# Editing a minibinder against a DUF3304 protein

The target is a DUF3304 domain-containing protein from Ideonella dechloratans, and the starting design is a minibinder of 66 residues.

Target sequence: MIPRRHFSWSRWAPLVLLFTALAACQPARSGGKAATTPPPSSEPHTLTILGYNYTNRYIDQFSVNGAGGGNMSVSTPTSSGGGGTCCAVWIDGTPLPVTMHVRWVADTCVEFLTNKYGERRATARNTYKEQDVVFKGPVPADPNNLEVHFYPDGHIEIAITKMPSKPLLKLDPEREVKAALCSDVKP

Starting design: MLLLYSLDGRFYDKDGTPAIYYVDKNGNEFIKIKDKRYKVLKIEALSIKKTSEGKRFEFKVETVEV

A model of the two together, with the target as the first chain:
């Protein structure tokens, strides 16, 4: 038994490994997967966020994964109630389903701020809700919009589209419930 | 009975005339429109609307001219 030969093994092993490594690398390098399969697209797409307010209440603000969607009047048969905002991002090849976090103003009341002279100004006070929404697709090849549809029963649906959808519900804008003062709303 | 709206926190009557909603040191609430003053008996919110000019709040106000 020769203790010094423990660390001298490398002189024999490297020569053999060098020959084996060179031969093995050539077959492994020709791995048909990389040569025959084009890389999946990972191109980012910038999406316009579009809100659709089928509820009976004004929505002062919403967001999807922290990206702001703006405010929305109640929808009409021809209008979603909101305008487009920039931006969300979709990366091609993202596995489905995807869970997206939606935060929105579920209720707004009106309050008054009084200055030192007694003059009042009106302002809004918001009550927020949050919901995780599962998006199962489909995603078109050239996506442009992230649509967030707020339904009267409180559920939310997300779509990714090339062209903005027309409102999916054809509702009367007069359905909007009366606003309230914050002094009339339970804490 | 007055109908008022608010844009950018400021009040107007239904015709767009500026209105001042204020409270005195005794807690009495008033609305002044031009040369007329109204004591507020009750104020109710009606709507919040998105407009091209911003958020519009609408109110119905029960009053007595004073």
């Amino acid at each position: 038994m020769i203790p010094r030969r423990h660390f001298s093994w490398s002189r024999w092993a490297p020569l053999v490994l060098l020959f084996t490594a060179l031969a093995a690398c050539q077959p492994a390098r020709s791995g048909g997967k990389a040569a025959t399969t084009p890389p999946p697209s990972s191109e980012p797409h910038t999406l316009t966020i579009l809100g659709y307010n089928y509820t009976n209440r004004y929505i002062d603000q919403f967001s999807v994964n922290g990206a702001g969607g703006g405010n929305m009047s109640v929808s009409t048969p021809t209008s979603s109630g909101g305008g487009g905002t920039c931006c969300a991002v979709w990366i091609d090849g993202t596995p489905l389903p995807v869970t997206m976090h939606v935060r929105w103003v579920a209720d707004t009341c009106v309050e008054f701020l009084t200055n030192k002279y007694g003059e009042r100004r009106a302002t809004a006070r918001n009550t927020y809700k949050e919901q995780d929404v599962v998006f199962k697709g489909p995603v078109p090849a050239d996506p442009n919009n992230l649509e967030v549809h707020f339904y009267p029963d409180g559920h939310i649906e997300i779509a990714i589209t090339k062209m903005p959808s027309k409102p999916l519900l054809k509702l009367d804008p007069e359905r909007e419930v009366k606003a309230a003062l914050c002094s009339d709303v339970k804490p | 009975m007055l109908l008022l709206y608010s844009l950018d926190g400021r009040f107007y009557d239904k015709d767009g005339t500026p209105a001042i909603y204020y409270v005195d040191k005794n807690g009495n609430e008033f609305i002044k429109i031009k040369d007329k003053r109204y004591k507020v008996l009750k104020i109710e919110a009606l709507s919040i609307k998105k407009t091209s000019e911003g958020k519009r709040f609408e109110f119905k106000v029960e009053t007595v001219e004073v």

The binder's third strand pairs with a target strand, its Y21 and V23 forming backbone hydrogen bonds with the target's R120 and G118. Binder residues F11, I43, I48, F57 and F59 cover a hydrophobic patch around the target's V110 and F112. Salt bridges join the binder's E29, E44 and K55 to the target's R120, K178 and D60, respectively.

All structures and binding outcomes here are computational estimates, and none has been measured.

## V23I

The binder's V23 rests against the target's G118 and R120. Would V23I leave it binding any differently from the starting design?

No, predicted binding is essentially the same. Isoleucine keeps those contacts and the backbone bond, while the binder's E29 stops packing against R120. The starting design remains the running best.

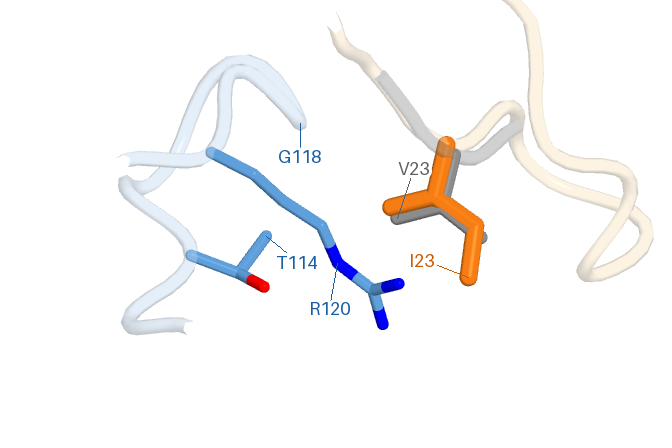
V23I beside target residues T114, G118 and R120, with the old side chain gray, the new one orange and the target's residues blue. In every panel, a dashed line is a polar contact in that particular model; the text counts only contacts that most of the models share.

## R10L

On the binder's second strand, R10 lies near another positive charge, the target's R121. Would R10L make the binder better?

Probably not; it looks unchanged. Leucine replaces the like-charge pairing with packing against R121, which suggests that the repulsion costs little to begin with.

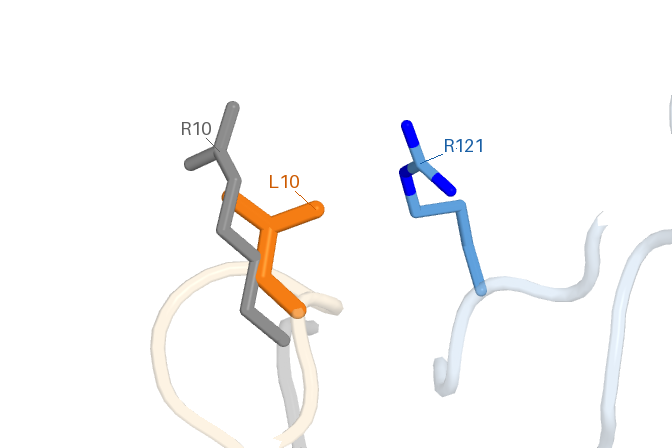
R10L beside the target's R121.

## K14M

K14 sits in a binder loop, with no lasting target contact. After K14M, does the binder attach better?

No, it is predicted to attach about as before. Methionine finds no steady partner either, and although the binder's R10 now leans on the target's R121, no benefit shows.

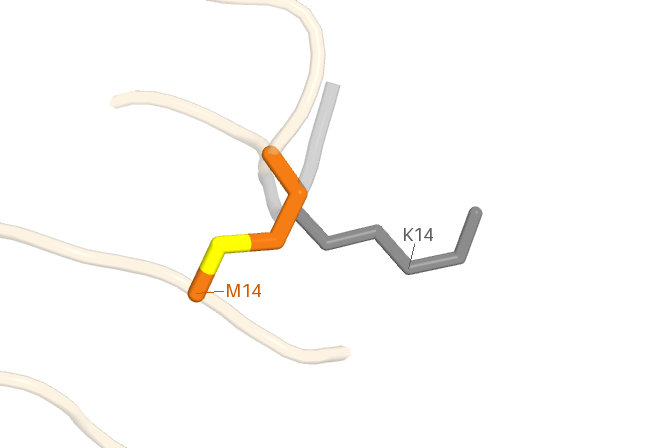
K14M, with no target residue near enough to draw.

## I43L

I43, on the binder's fifth strand, touches the target's F112. Does I43L render the binder less effective?

No, it is modelled as equally effective. Leucine keeps F112 and reaches the target's L181, while the binder's I48 picks up the target's C109. Either hydrophobic shape seems adequate here.

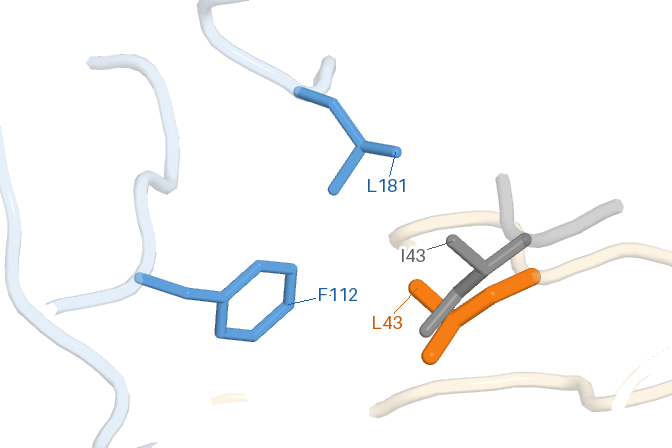
I43L with the target's F112 and L181.

## F11Y

F11, on the binder's second strand, nestles against the target's F112, R121 and A122. What does F11Y do to affinity?

It has no discernible effect on computed affinity. Tyrosine leaves F112, lies against the target's R120 and R121, and hydrogen-bonds to the backbone of R120 and A122. Nearby, the binder's G9 loses its backbone bond to A122, I20 leaves the target's E119, and R10 moves away from R121. Gains and losses may cancel.

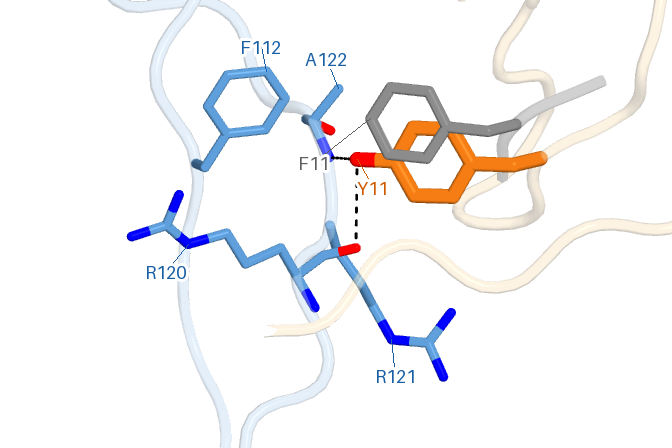
F11Y among the target's F112, R120, R121 and A122.

## F57I

On the binder's sixth strand, F57 spreads across the target's V110, A122, T123 and A124. Would F57I change how strongly the binder binds?

Yes, it is predicted to bind more strongly, and this variant becomes the running best. Isoleucine touches only V110. The binder's A45 trades the target's L181 for V110, and its R10 settles against R121. A smaller, β-branched side chain suits a strand and may let the binder fit more snugly around V110.

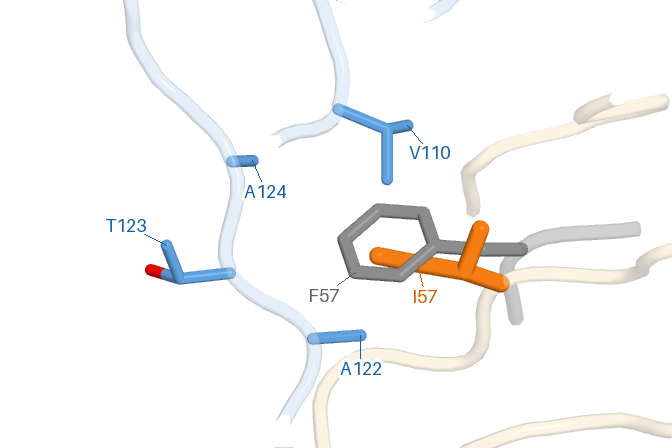
F57I with the target's V110, A122, T123 and A124.

## Y22W

Y22, on the binder's third strand, only grazes the target's G118, E119 and R120. Would Y22W improve the binder?

Probably not; the prediction is about the same. Tryptophan brushes those residues just as lightly, so the larger ring apparently finds nothing more to hold.

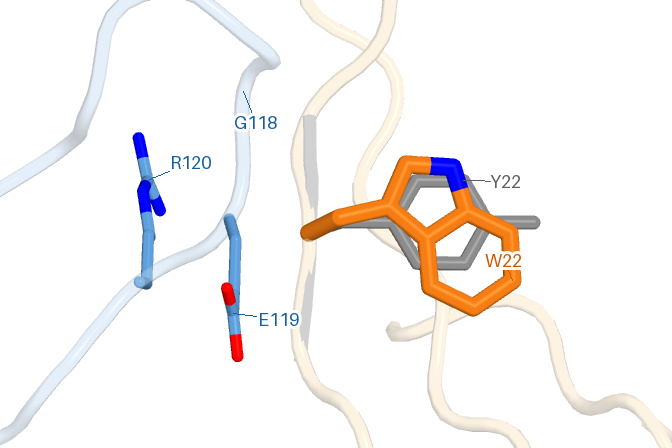
Y22W near the target's G118, E119 and R120.

## L46Y

In the running best, L46 on the fifth strand lies against the target's K178 and shares a backbone hydrogen bond with A179. Does the binder attach better after L46Y?

No, it is expected to attach less well, so leucine stays. Tyrosine makes only glancing contact with K178 and A179, and the backbone bond disappears. The binder's E44 also loses its salt bridge to K178, and A45 its contact with A179. The bulky ring probably fits poorly against this target loop.

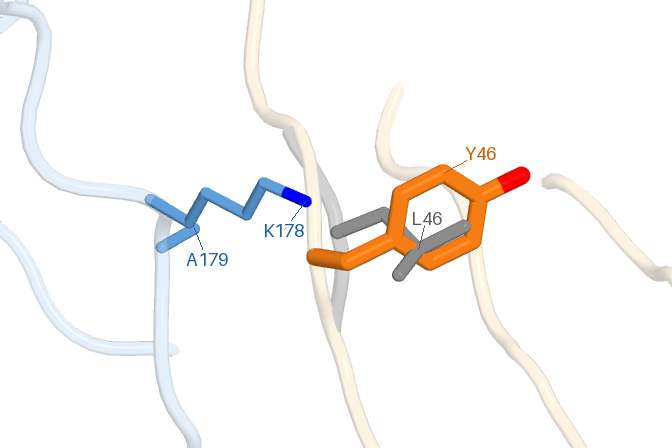
L46Y beside the target's K178 and A179.

## K50M

Farther along the fifth strand, the backbone of K50 hydrogen-bonds to the target's Y58 in the running best. Does K50M make the binder less effective?

No, it is predicted to be more effective, and K50M joins F57I in the running best. Methionine rests against the target's N71, and the bond to Y58 is gone. A flexible, uncharged side chain may settle there more easily than lysine, whose charge is costly to shield from water.

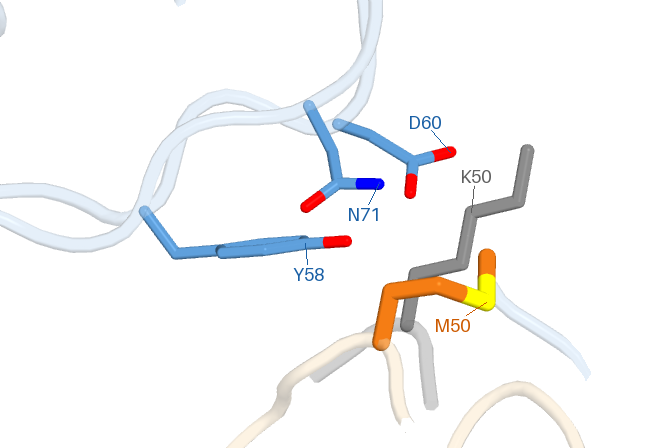
K50M with the target's Y58, D60 and N71.

## Y21M

The binder's Y21 presses on the target's F112 and R120, making a further hydrogen bond to R120 besides the backbone one. How does Y21M affect affinity?

Predicted affinity hardly moves. Methionine keeps the packing and backbone pairing but loses the extra bond, and the binder's V23 stops packing against the target's G118. An aromatic ring appears dispensable here.

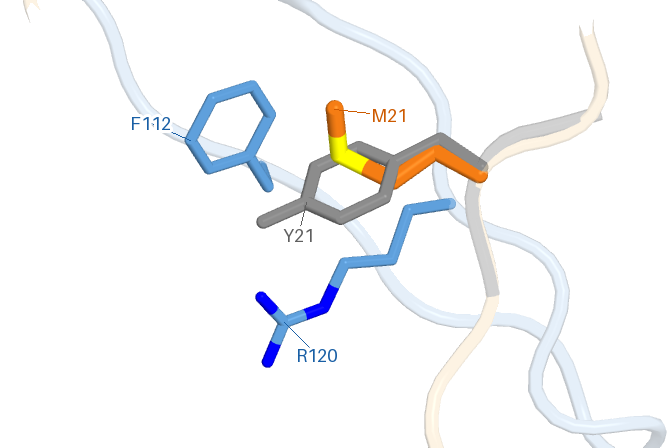
Y21M with the target's F112 and R120.

## E29I

E29, on the binder's fourth strand, lies along the target's R120 and forms a salt bridge with it. Would E29I alter binding?

No, modelled binding is essentially no different. Isoleucine gives up R120 and touches the target's P187 instead. Either the salt bridge contributes little or the new contact may make up for it.

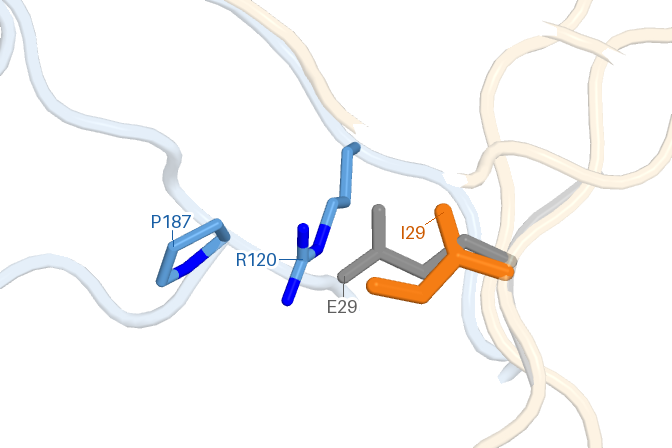
E29I with the target's R120 and P187.

## L46A

The binder's L46 leans on the target's K178 while pairing its backbone with A179. Would trimming it with L46A make a better binder?

Probably not; it looks worse, and the edit is dropped. Alanine keeps the backbone bond but loses K178, and the neighbouring A45 comes away from the target's A179 and A180. Since tyrosine also loses the K178 packing, leucine's fit there likely helps seat the strand.

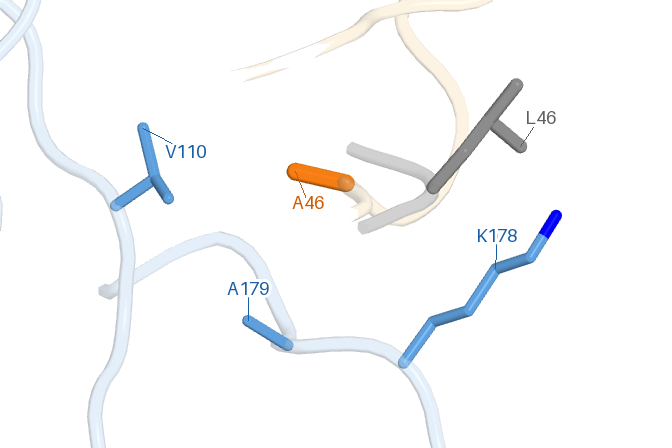
L46A near the target's V110, K178 and A179.

## V23I on the edited binder

With F57I and K50M in place, the binder's V23 still meets the target's G118 and R120. Does V23I improve attachment in this setting?

No, the binder is computed to attach about as before. Isoleucine again preserves valine's contacts while the binder's E29 loses its packing against R120. The extra carbon seems to offer no net gain.

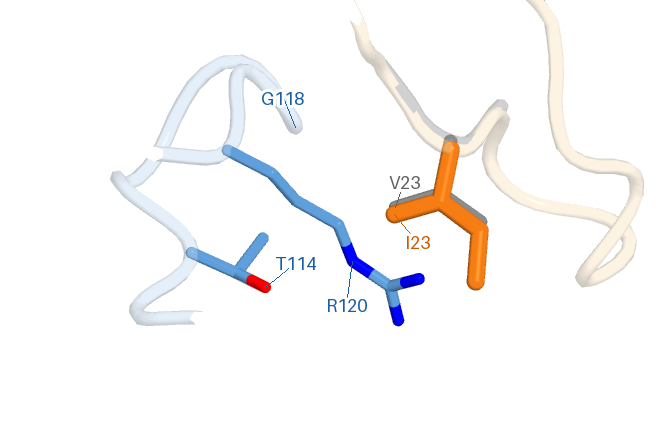
V23I with the target's T114, G118 and R120.

## K55V

K55, on the binder's sixth strand, pairs its positive charge with the target's D60. Does K55V leave the binder less effective?

Yes, it is predicted to be far less effective, so lysine stays. Valine cannot form the salt bridge and only skims the target's Y58. With no other contact changing, the lost charge pair is the likeliest cause.

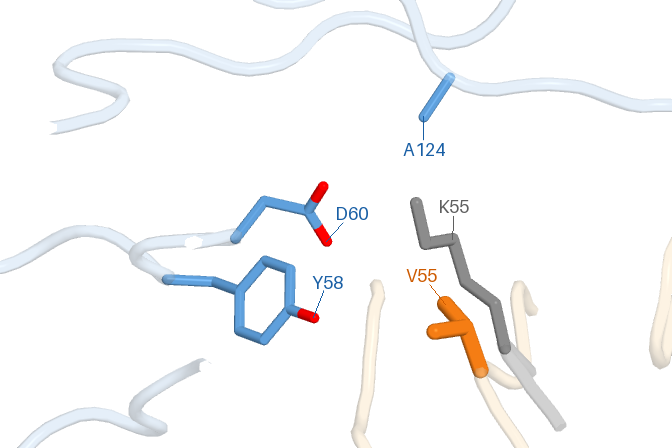
K55V with the target's Y58, D60 and A124.

## Y21F

The binder's Y21 sits against the target's F112 and R120 and hydrogen-bonds to the latter. What happens to affinity when Y21F removes its hydroxyl?

No change in predicted affinity is discernible. Like methionine, phenylalanine retains the packing and backbone bond without the additional hydrogen bond, suggesting that the hydroxyl adds little.

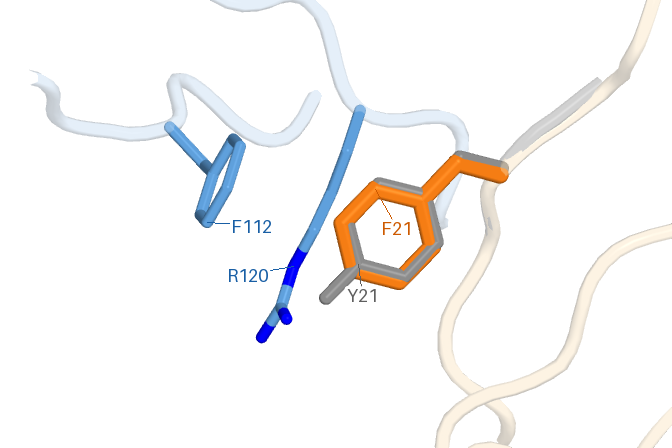
Y21F beside the target's F112 and R120.

## V23T

The binder's V23 presents a nonpolar side chain to the target's G118 and R120. Would the more polar V23T bind any differently from the running best?

No, it is expected to bind much the same. Threonine keeps both contacts and the backbone bond to G118. Valine, isoleucine and threonine are all β-branched, so strand pairing may matter more here than polarity.

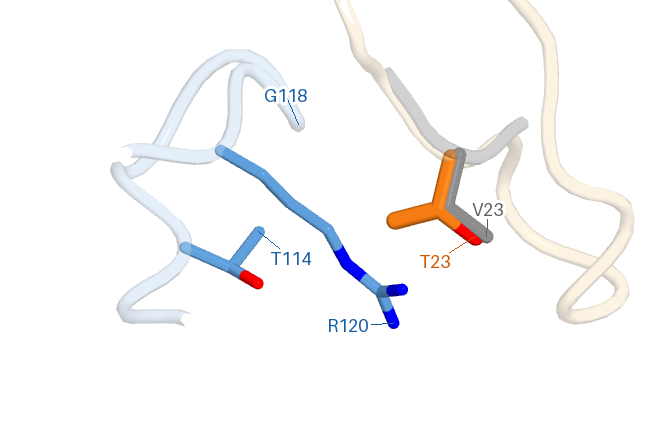
V23T with the target's T114, G118 and R120.

## K55E

K55E reverses the charge of the binder's lysine that bridges to the target's D60. Would it make the binder better?

Probably not; it looks worse, and the running best stands. Glutamate loses D60, instead touching the target's A124 and hydrogen-bonding to its backbone. The binder's I48 shifts from the target's Y58 to C109, and M50 trades its N71 contact for a backbone bond to Y58. The missing salt bridge is again the likely cost, and the new contacts may explain why the drop is smaller than with valine.

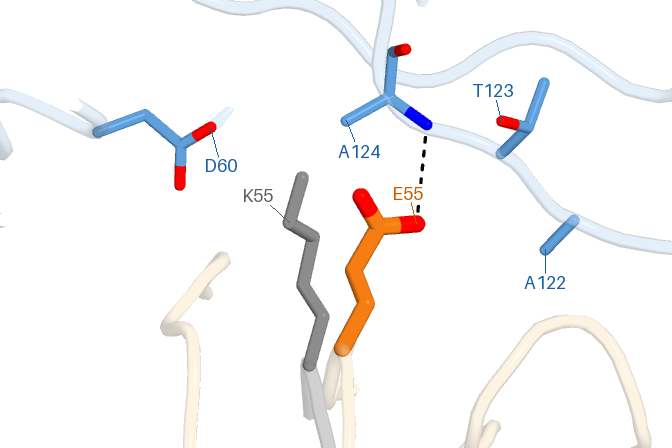
K55E with the target's D60, A122, T123 and A124.

## The design with F57I and K50M

The best design overall carries F57I and K50M. It is predicted to bind far better than the starting design, and its interface is modelled with confidence.

Final design: MLLLYSLDGRFYDKDGTPAIYYVDKNGNEFIKIKDKRYKVLKIEALSIKMTSEGKRIEFKVETVEV

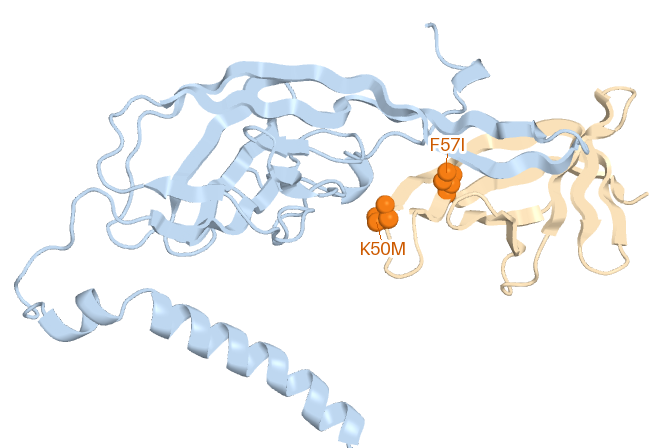
The whole final complex, with the target pale blue, the binder pale orange and the side chains changed by F57I and K50M as orange spheres.

## What does this target want from a binder?

The predictions favor backbone pairing from binder positions 9, 21, 23 and 46 to the target's A122, R120, G118 and A179, together with hydrophobic cover over its V110 and F112. The binder's F11, Y21, I43, A45, I48, I57 and F59 supply that cover, though no variant tests positions 45, 48 or 59.

Side-chain choice matters most on the binder's fifth and sixth strands. The predictions prefer compact isoleucine to phenylalanine at 57, against the target's V110, and uncharged methionine to lysine at 50, against N71. They also favor keeping leucine at 46 against the target's K178, and positively charged lysine at 55 opposite D60.

The edits to avoid are those that remove or reverse the charge at 55, or that put a much bulkier or smaller side chain at 46. Binder positions 10, 11, 14, 21, 22, 23, 29 and 43 tolerate the substitutions tried without predicted gain, so an added contact alone is no assurance of a better design.